Changing a minibinder against a SnoaL-like protein from Haladaptatus

Target, a Haladaptatus SnoaL-like domain-containing protein (possibly one domain of it): MDSEAVVRAYYDSIDAHDYETFAGLFTPDVVHERPDRTIEGRDTLVSFMRDDRPNKETSHELSRVEENEESTVAEGHLLDADGEEMFAFEDDFTVVDGRIARIRTRTR

Starting binder, 64 residues long: MLKRKKLREIAREFGFELTSEDVRLVYRMMFEHGLKYDKIEKSGRNPEDYDELREFLREVKRRR

Computed backbone of the complex, before any changes:
């Protein structure tokens, strides 16, 4: 799966609550760097997104996905259940052999 | 997640009305600090989370 397709599947699987598809997108040792914490390991990341997210009734509205030599950057907005923006984000993905190995999340 | 209605109710207790931009700034600050507001909404008994929310609301007020 190419890097943009994997990145779009990341957001689509989260928004659909499809955690089986979600888990399949990552290397076993994936690292997700967030402003508040770093999550290490595929099982931990899946458990966090499935069980520990503050609000699961959100969606990601992507504004841009750009592939670079070393990373793929996605920018967008997190929307609440009513489709209203909560905040803007930028995710920097490292994709290795069609699976996400690293995510760095920043808010805008 | 602390829903917009509840957030606005809490802000009114502190004496101001949040614009849509204010609400977005509060949500951004909550995300940046890792706050889990579903427990606040359900229990109302986690004062450390309330203290940090109060500080975010004061920061929003200062920026207006």
């Amino acid at each position: 799966m190419d890097s943009e397709a994997v990145v779009r599947a990341y957001y689509d699987s989260i928004d659909a609550h499809d955690y089986e598809t979600f888990a399949g997108l990552f290397t076993p040792d994936v690292v997700h760097e967030r402003p508040d914490r770093t999550i290490e390991g595929r099982d931990t990341l899946v458990s966090f997104m499935r069980d520990d997210r503050p609000n699961k009734e959100t969606s990601h509205e992507l504004s841009r996905v750009e592939e670079n030599e070393e990373s793929t950057v996605a920018e967008g907005h997190l929307l609440d259940a009513d489709g209203e923006e909560m905040f803007a984000f930028e995710d920097d993905f490292t994709v290795v052999d069609g699976r996400i190995a690293r995510i760095r999340t920043r808010t805008r | 997640m602390l829903k917009r209605k509840k957030l606005r109710e809490i802000a009114r207790e502190f004496g101001f009305e949040l614009t849509s931009e204010d609400v977005r700034l509060v949500y951004r600050m909550m995300f940046e600090h890792g706050l889990k507001y579903d427990k606040i909404e359900k229990s109302g008994r986690n004062p450390e989370d309330y203290d940090e929310l109060r500080e975010f609301l004061r920061e929003v007020k200062r920026r207006r």

The site on the target includes a strand surface formed by Arg34, Met86, Phe87, Thr105 and Thr107. Nearby loops supply Pro35 and Asp36, the stretch from Pro54 to Glu57, and an acidic cluster of Asp80, Glu84 and Glu85. The binder lays its second helix across the strands, while its first helix faces the acidic cluster.

All structures and binding effects here are computed rather than measured, so they may be mistaken. Each step changes binder residues in the parent, meaning the best design so far.

Step 1. Q: Phe31, in the binder's second helix, rests against target Arg34, Pro35, Phe87, Thr105 and Thr107. Does Phe31Gln strengthen the binder's hold? A: No, predicted binding gets far weaker. The variant has no reliable placement on the target, probably because a flexible, polar amide cannot cover this patch as an aromatic ring does.

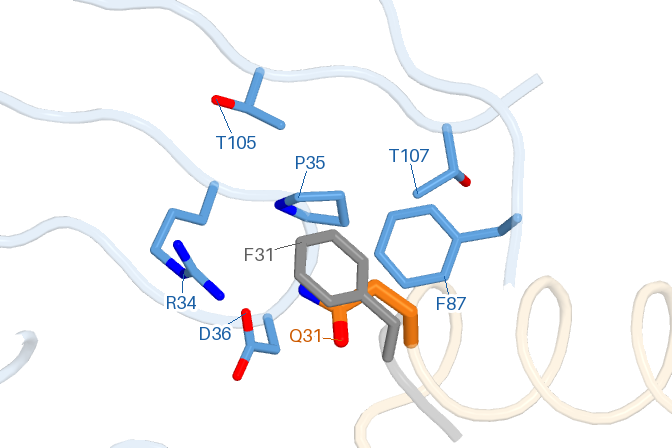
Phe31Gln is shown with the old side chain in gray, the new in orange, and target Arg34, Pro35, Asp36, Phe87, Thr105 and Thr107 in blue. These views use one predicted model apiece and draw its polar contacts as dashes; the text counts only contacts that most of the models share.

Step 2. Q: His33, in the same helix, only grazes target Asp36. What is your verdict on His33Arg: tighter, looser or the same? A: Tighter in the prediction, and this becomes the parent. Arg33 still only grazes Asp36, while binder Met1 gains contact with target Asp80 and binder Arg24 loses it with target Met86. Attraction between opposite charges may help, though no salt bridge to Asp36 appears.

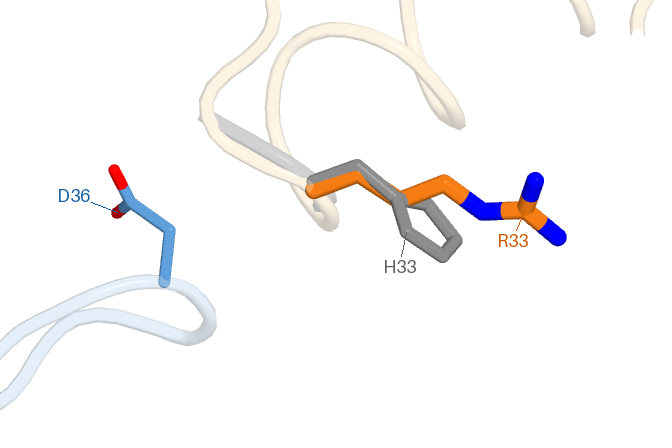
His33Arg is shown beside target Asp36.

Step 3. Q: Arg4, in the first helix, forms salt bridges with target Asp80 and Glu84 and hydrogen bonds to the backbone of Glu84 and Glu85. If built, would Arg4Ala beat the parent? A: Probably not; it is predicted to fall far short. Ala4 keeps no lasting contact, and binder Met1 leaves target Met86. A methyl group presumably has neither the reach nor the charge for the acidic cluster.

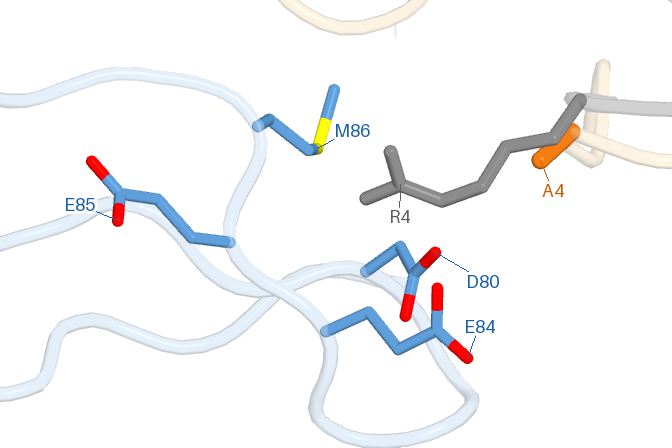
Arg4Ala is shown with target Asp80, Glu84, Glu85 and Met86.

Step 4. Q: Glu32, in the second helix, lies against target Pro35 and hydrogen bonds to Thr107. Does Glu32Tyr improve the grip? A: No, modelled binding is much weaker, and no dependable bound arrangement emerges. The bulky ring may fit poorly where glutamate makes its hydrogen bond.

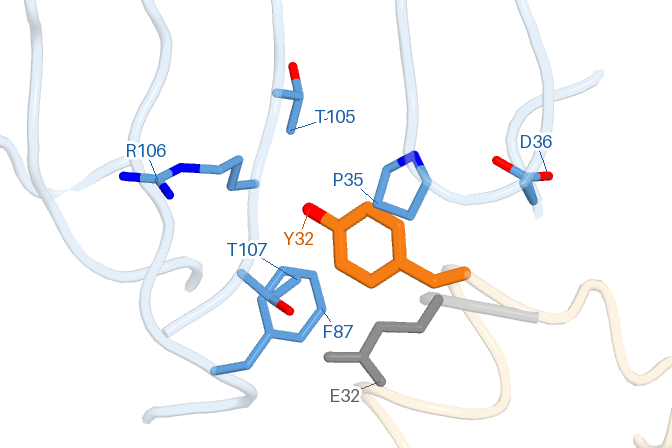
Glu32Tyr is laid onto the parent's pose, near target Pro35, Asp36, Phe87 and Thr105 to Thr107.

Step 5. Q: Arg4Asn puts a neutral amide where the binder's arginine pairs with target Asp80 and Glu84. Tighter, looser or the same? A: Far looser, as computed, with the binder's position left uncertain. Asparagine can donate hydrogen bonds, so polarity without length and charge seems insufficient here.

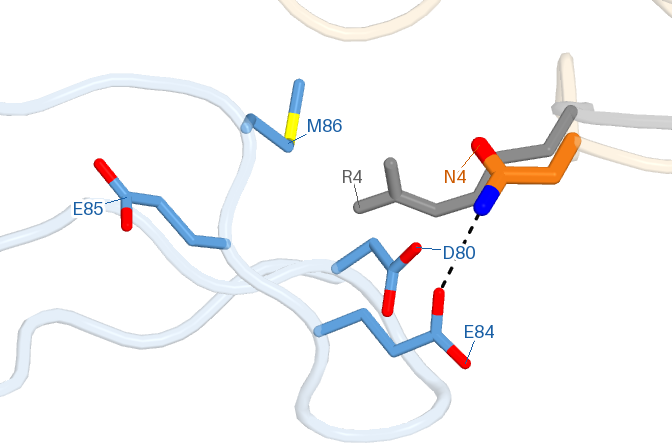
Arg4Asn is shown with target Asp80, Glu84, Glu85 and Met86.

Step 6. Q: Arg28, in the second helix, touches target Phe87, Thr107 and Arg108, hydrogen bonding to Thr107 and the Arg108 backbone. Tyr37, in the third helix, leans on target Pro54 and Asn55. Would Arg28Lys with Tyr37Ser outdo the parent? A: Most likely, yes; predicted binding improves, and both changes carry forward. Lys28 retains the Phe87 and Thr107 packing and the bond to Arg108. Ser37 makes a backbone-to-backbone hydrogen bond with Pro54, and binder Arg24 regains target Met86. The small serine may let the backbones approach, but this step cannot divide the credit.

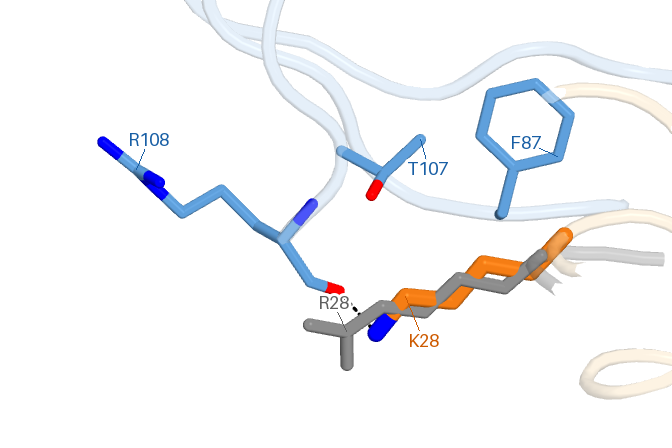
Arg28Lys is shown with target Phe87, Thr107 and Arg108.

Step 7. Q: Binder Arg4 engages the target's acidic cluster, and binder Arg33 brushes target Asp36. Does Arg4Ala with Arg33Ile strengthen binding? A: No, it is predicted to weaken greatly. Ala4 has no stable partner and Ile33 hardly reaches Asp36, although binder Glu32 gains a backbone hydrogen bond with that residue. Losing Arg4 could be explanation enough, given step 3.

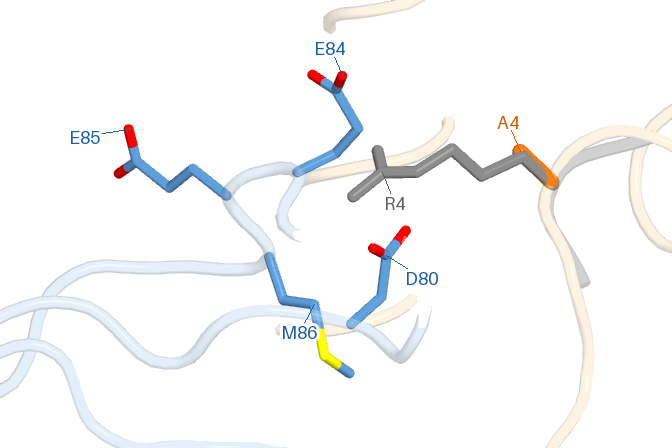
Arg4Ala is shown beside target Asp80, Glu84, Glu85 and Met86.

Step 8. Q: Along the second helix, Tyr27 meets target Met86, Glu32 meets target Pro35 and Thr107, and Arg33 skims target Asp36. What is your verdict on Tyr27Lys, Glu32Gln and Arg33Lys together? A: Much looser, by prediction, with no trustworthy docked position. Removing the ring from Met86 or the charge from position 32 could matter, but the effects cannot be separated.

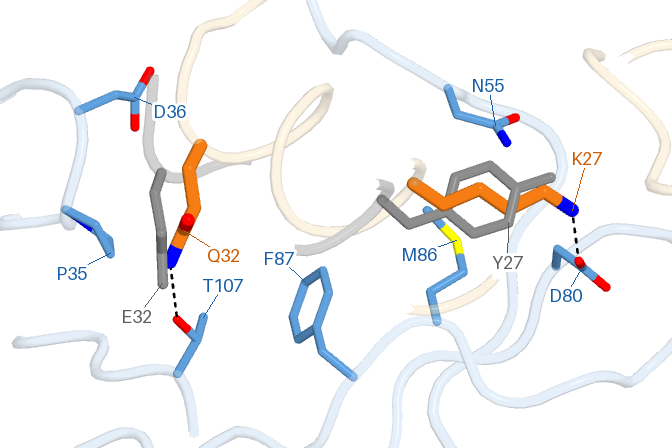
Glu32Gln and Tyr27Lys are shown with target residues including Pro35, Met86, Phe87 and Thr107.

Step 9. Q: Binder Lys28 lies across target Phe87 and Thr107 and bonds to the Arg108 backbone. If made, would Lys28Trp bind better than the parent? A: Probably not; it is expected to trail far behind. No convincing complex emerges, suggesting that a broad, rigid ring cannot replace a slender chain tipped with a positive hydrogen bond donor.

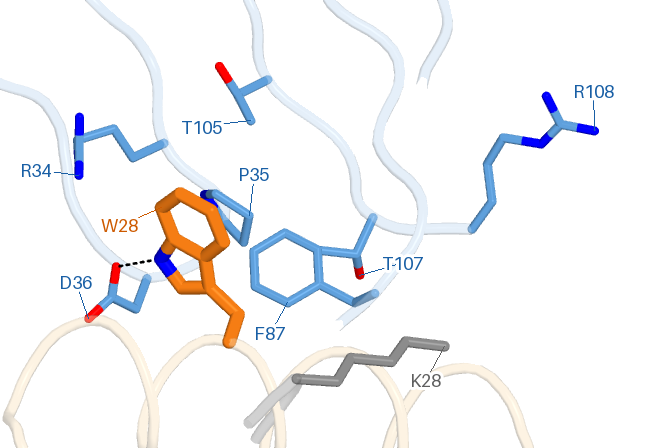
Lys28Trp is shown with target residues including Pro35, Phe87, Thr107 and Arg108.

Step 10. Q: Val23, in the second helix, has no consistent contact with the target. Does Val23Leu strengthen the hold? A: No, computed binding gets weaker. Leu23 also stays off the target, while binder Ser37 trades its backbone-to-backbone bond with target Pro54 for other hydrogen bonds to Pro54 and Asn55. The larger side chain may act indirectly, by shifting the binder's own packing.

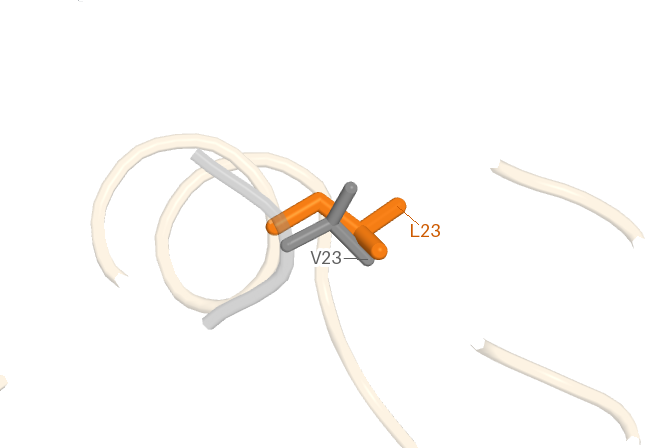
Val23Leu is shown with no target residue close enough to draw.

Step 11. Q: Arg4Tyr puts an aromatic ring in place of the binder's link to target Asp80, Glu84 and Glu85. Tighter, looser or the same? A: Far looser in the model. Tyr4 finds no lasting partner, and binder Met1 loses target Asn55 and Glu57. Size apparently cannot substitute for arginine's charged, hydrogen bonding tip.

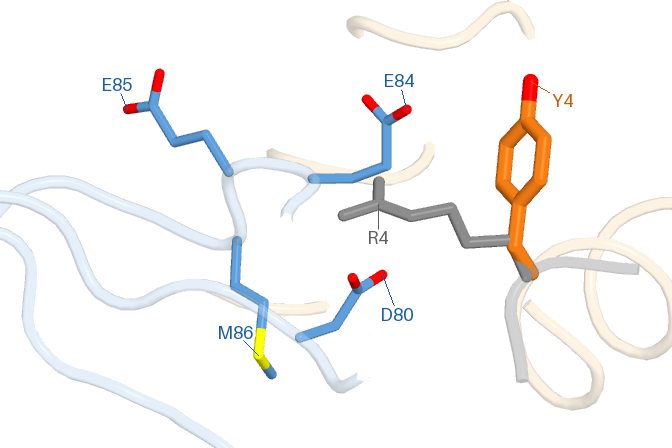
Arg4Tyr is shown with target Asp80, Glu84, Glu85 and Met86.

Step 12. Q: Arg24, in the second helix, rests on target Glu85 and Met86. Would an Arg24Lys variant beat the parent? A: Probably not; its predicted binding falls short. Lys24 keeps both contacts and adds a salt bridge to Glu85, but binder Ser37 loses its backbone bond with target Pro54. That loss may outweigh the new charge pair.

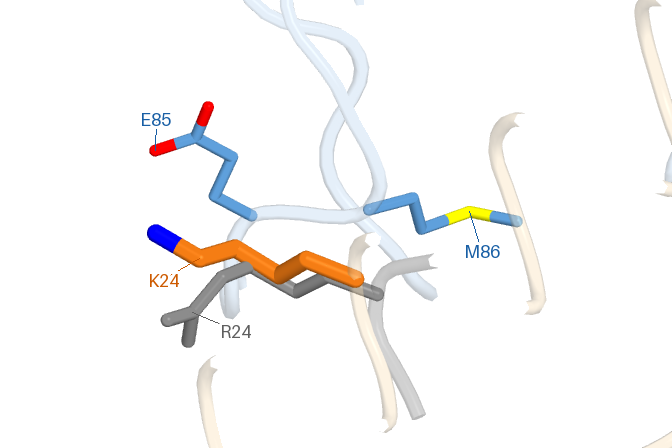
Arg24Lys is shown with target Glu85 and Met86.

Step 13. Q: Binder Arg4 meets the acidic cluster, Arg24 meets target Glu85 and Met86, and Glu32 meets target Pro35 and Thr107. Do Arg4Val, Arg24Leu and Glu32Gly together strengthen binding? A: No, predicted binding drops sharply, and the binder has no settled placement. Losing Arg4 is a likely cause, and glycine may also loosen the helix, but no change is isolated here.

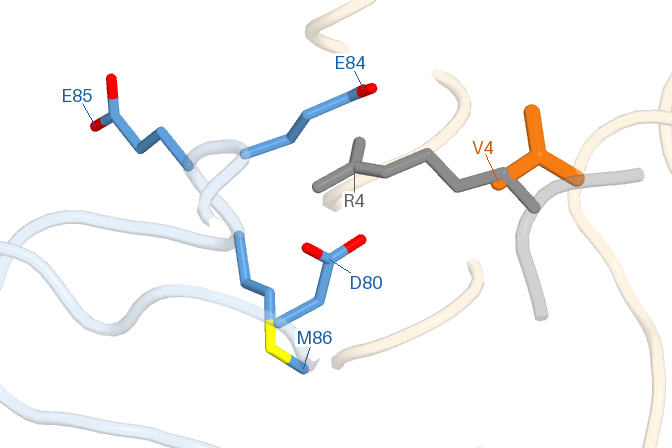
Arg4Val is laid onto the parent's pose, beside target Asp80, Glu84, Glu85 and Met86.

Step 14. Q: In the second helix, Met30 lightly touches target Pro54 and Asn55, as Arg33 does target Asp36. What is your verdict on Met30Phe with Arg33Glu? A: Much looser, as modelled, and the bound arrangement is unclear. Glutamate may repel Asp36, the ring may crowd its neighbours, or both.

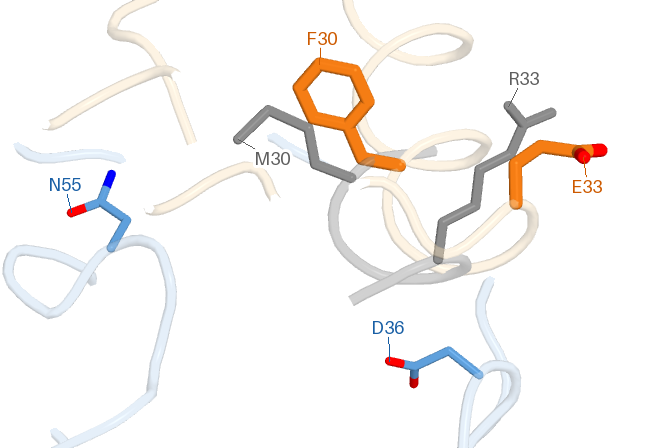
Met30Phe and Arg33Glu are shown with target Asp36 and Asn55.

Step 15. Q: Met1, at the binder's tip, touches target Asn55, Glu57, Asp80 and Met86. Ser20 and Asp38, in the second and third helices, have no regular target partners. Would Met1Ser, Ser20Asp and Asp38Ser together beat the parent? A: Most likely, yes; computed binding improves, and all three carry forward. Ser1 stays against Asn55 and Glu57 and hydrogen bonds to the target backbone at Lys56 and Glu57, while the backbone of binder Leu2 bonds to Asn55. These bonds offer a plausible reason, though the other two changes may contribute.

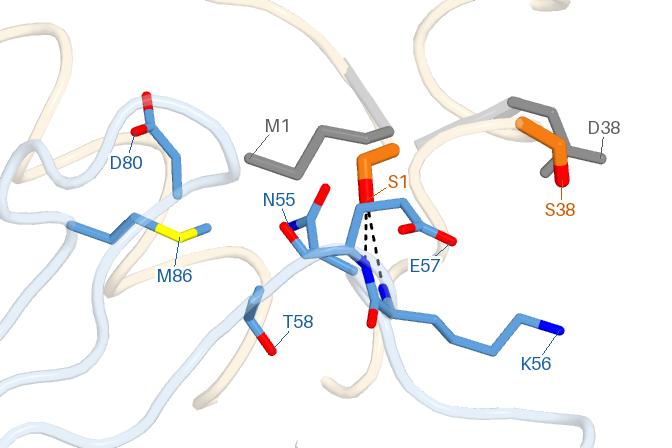
Met1Ser and Asp38Ser are shown with target Asn55 to Thr58, Asp80 and Met86.

Step 16. Q: Leu35, in the loop after the binder's second helix, just reaches target Pro54. Does Leu35Phe tighten the hold? A: No, predicted binding gets weaker. Phe35 makes the same glancing touch, so the contacts do not explain the result.

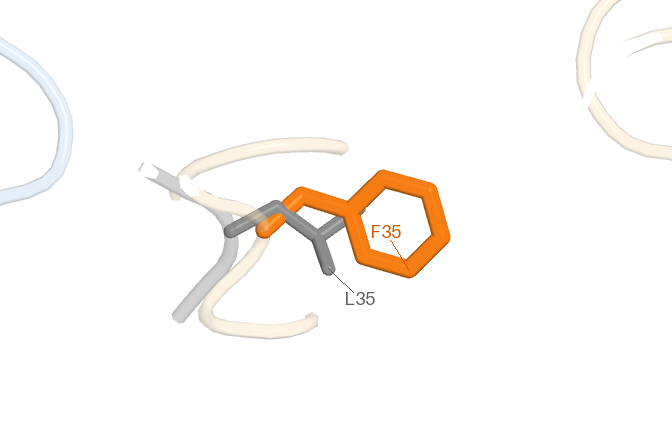
Leu35Phe is shown with no target residue near enough to draw.

Step 17. Q: Binder Phe31 covers the patch around target Pro35 and Phe87, and binder Leu35 skims target Pro54. Is Phe31Tyr with Leu35Glu tighter, looser or the same? A: Looser, by prediction. Tyr31 keeps the ring's contacts, but Glu35 comes away from the target. Binder Lys36 loses its salt bridge with target Asp52, and binder Ser1 its bond to target Glu57. Either burying a hydroxyl or placing an acid beside Lys36 could be responsible.

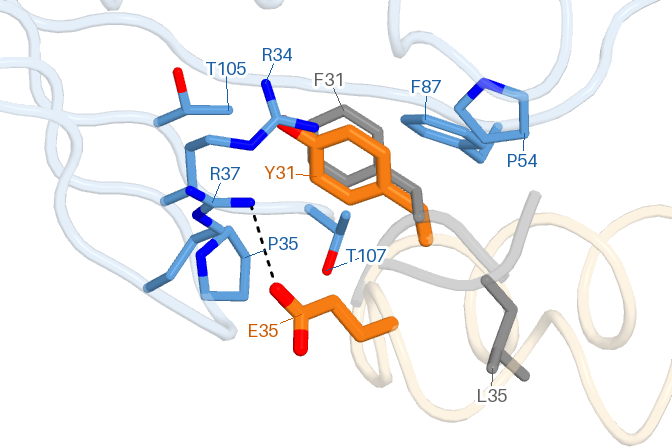
Phe31Tyr and Leu35Glu are shown with target Arg34, Pro35, Arg37, Pro54, Phe87, Thr105 and Thr107.

Step 18. Q: Binder Ser37 shares a backbone hydrogen bond with target Pro54. If built, would Ser37Tyr, which restores the starting residue, beat the parent? A: Probably not; it is expected to bind less well. Tyr37 holds no steady contact. Binder Ser1 and Leu2 lose their hydrogen bonds to target Asn55, Lys56 and Glu57, although Ser1 gains one to target Asp82. This lone reversal suggests that serine helps the binder sit close to the Pro54 loop.

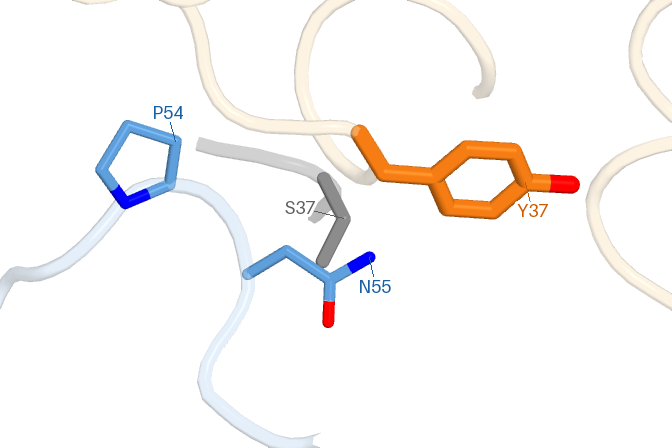
Ser37Tyr is shown with target Pro54 and Asn55.

The best design comes from step 15 and carries Met1Ser, Ser20Asp, Arg28Lys, His33Arg, Tyr37Ser and Asp38Ser. It is predicted to bind far better than the start, and its interface is modelled with confidence.

Final binder: SLKRKKLREIAREFGFELTDEDVRLVYKMMFERGLKSSKIEKSGRNPEDYDELREFLREVKRRR

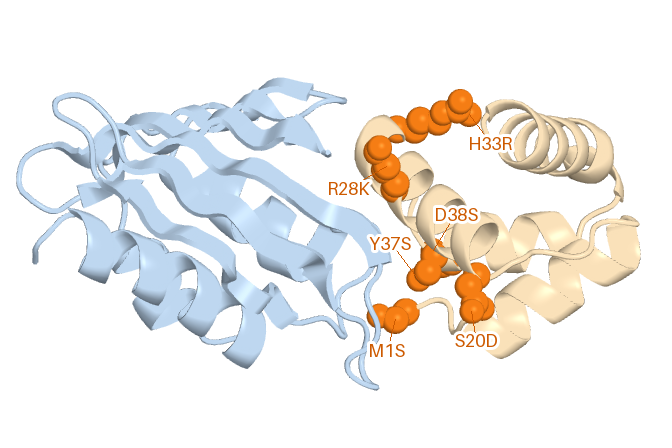
The final complex is shown with the target in pale blue, the binder in pale orange, and side chains that differ from the start as orange spheres.

The predictions favor a binder with arginine at position 4, facing the target's acidic cluster; alanine, asparagine and tyrosine each fare far worse. Over the target's strands, they favor the ring of Phe31, Glu32 bonded to target Thr107, and a slender positive side chain at 28. Binder Arg24 and Tyr27 cover target Met86, and binder Lys36 pairs with target Asp52.

Around that core, they favor arginine at 33 near target Asp36, and serine at 37 beside the target's Pro54 loop. Serine at 1 bonds to the same loop, though it is tested only alongside other changes. The predictions argue against glutamine at 31, against large aromatic rings at 28, 32, 35 and 37, and against assuming that mild swaps such as Val23Leu or Arg24Lys are harmless.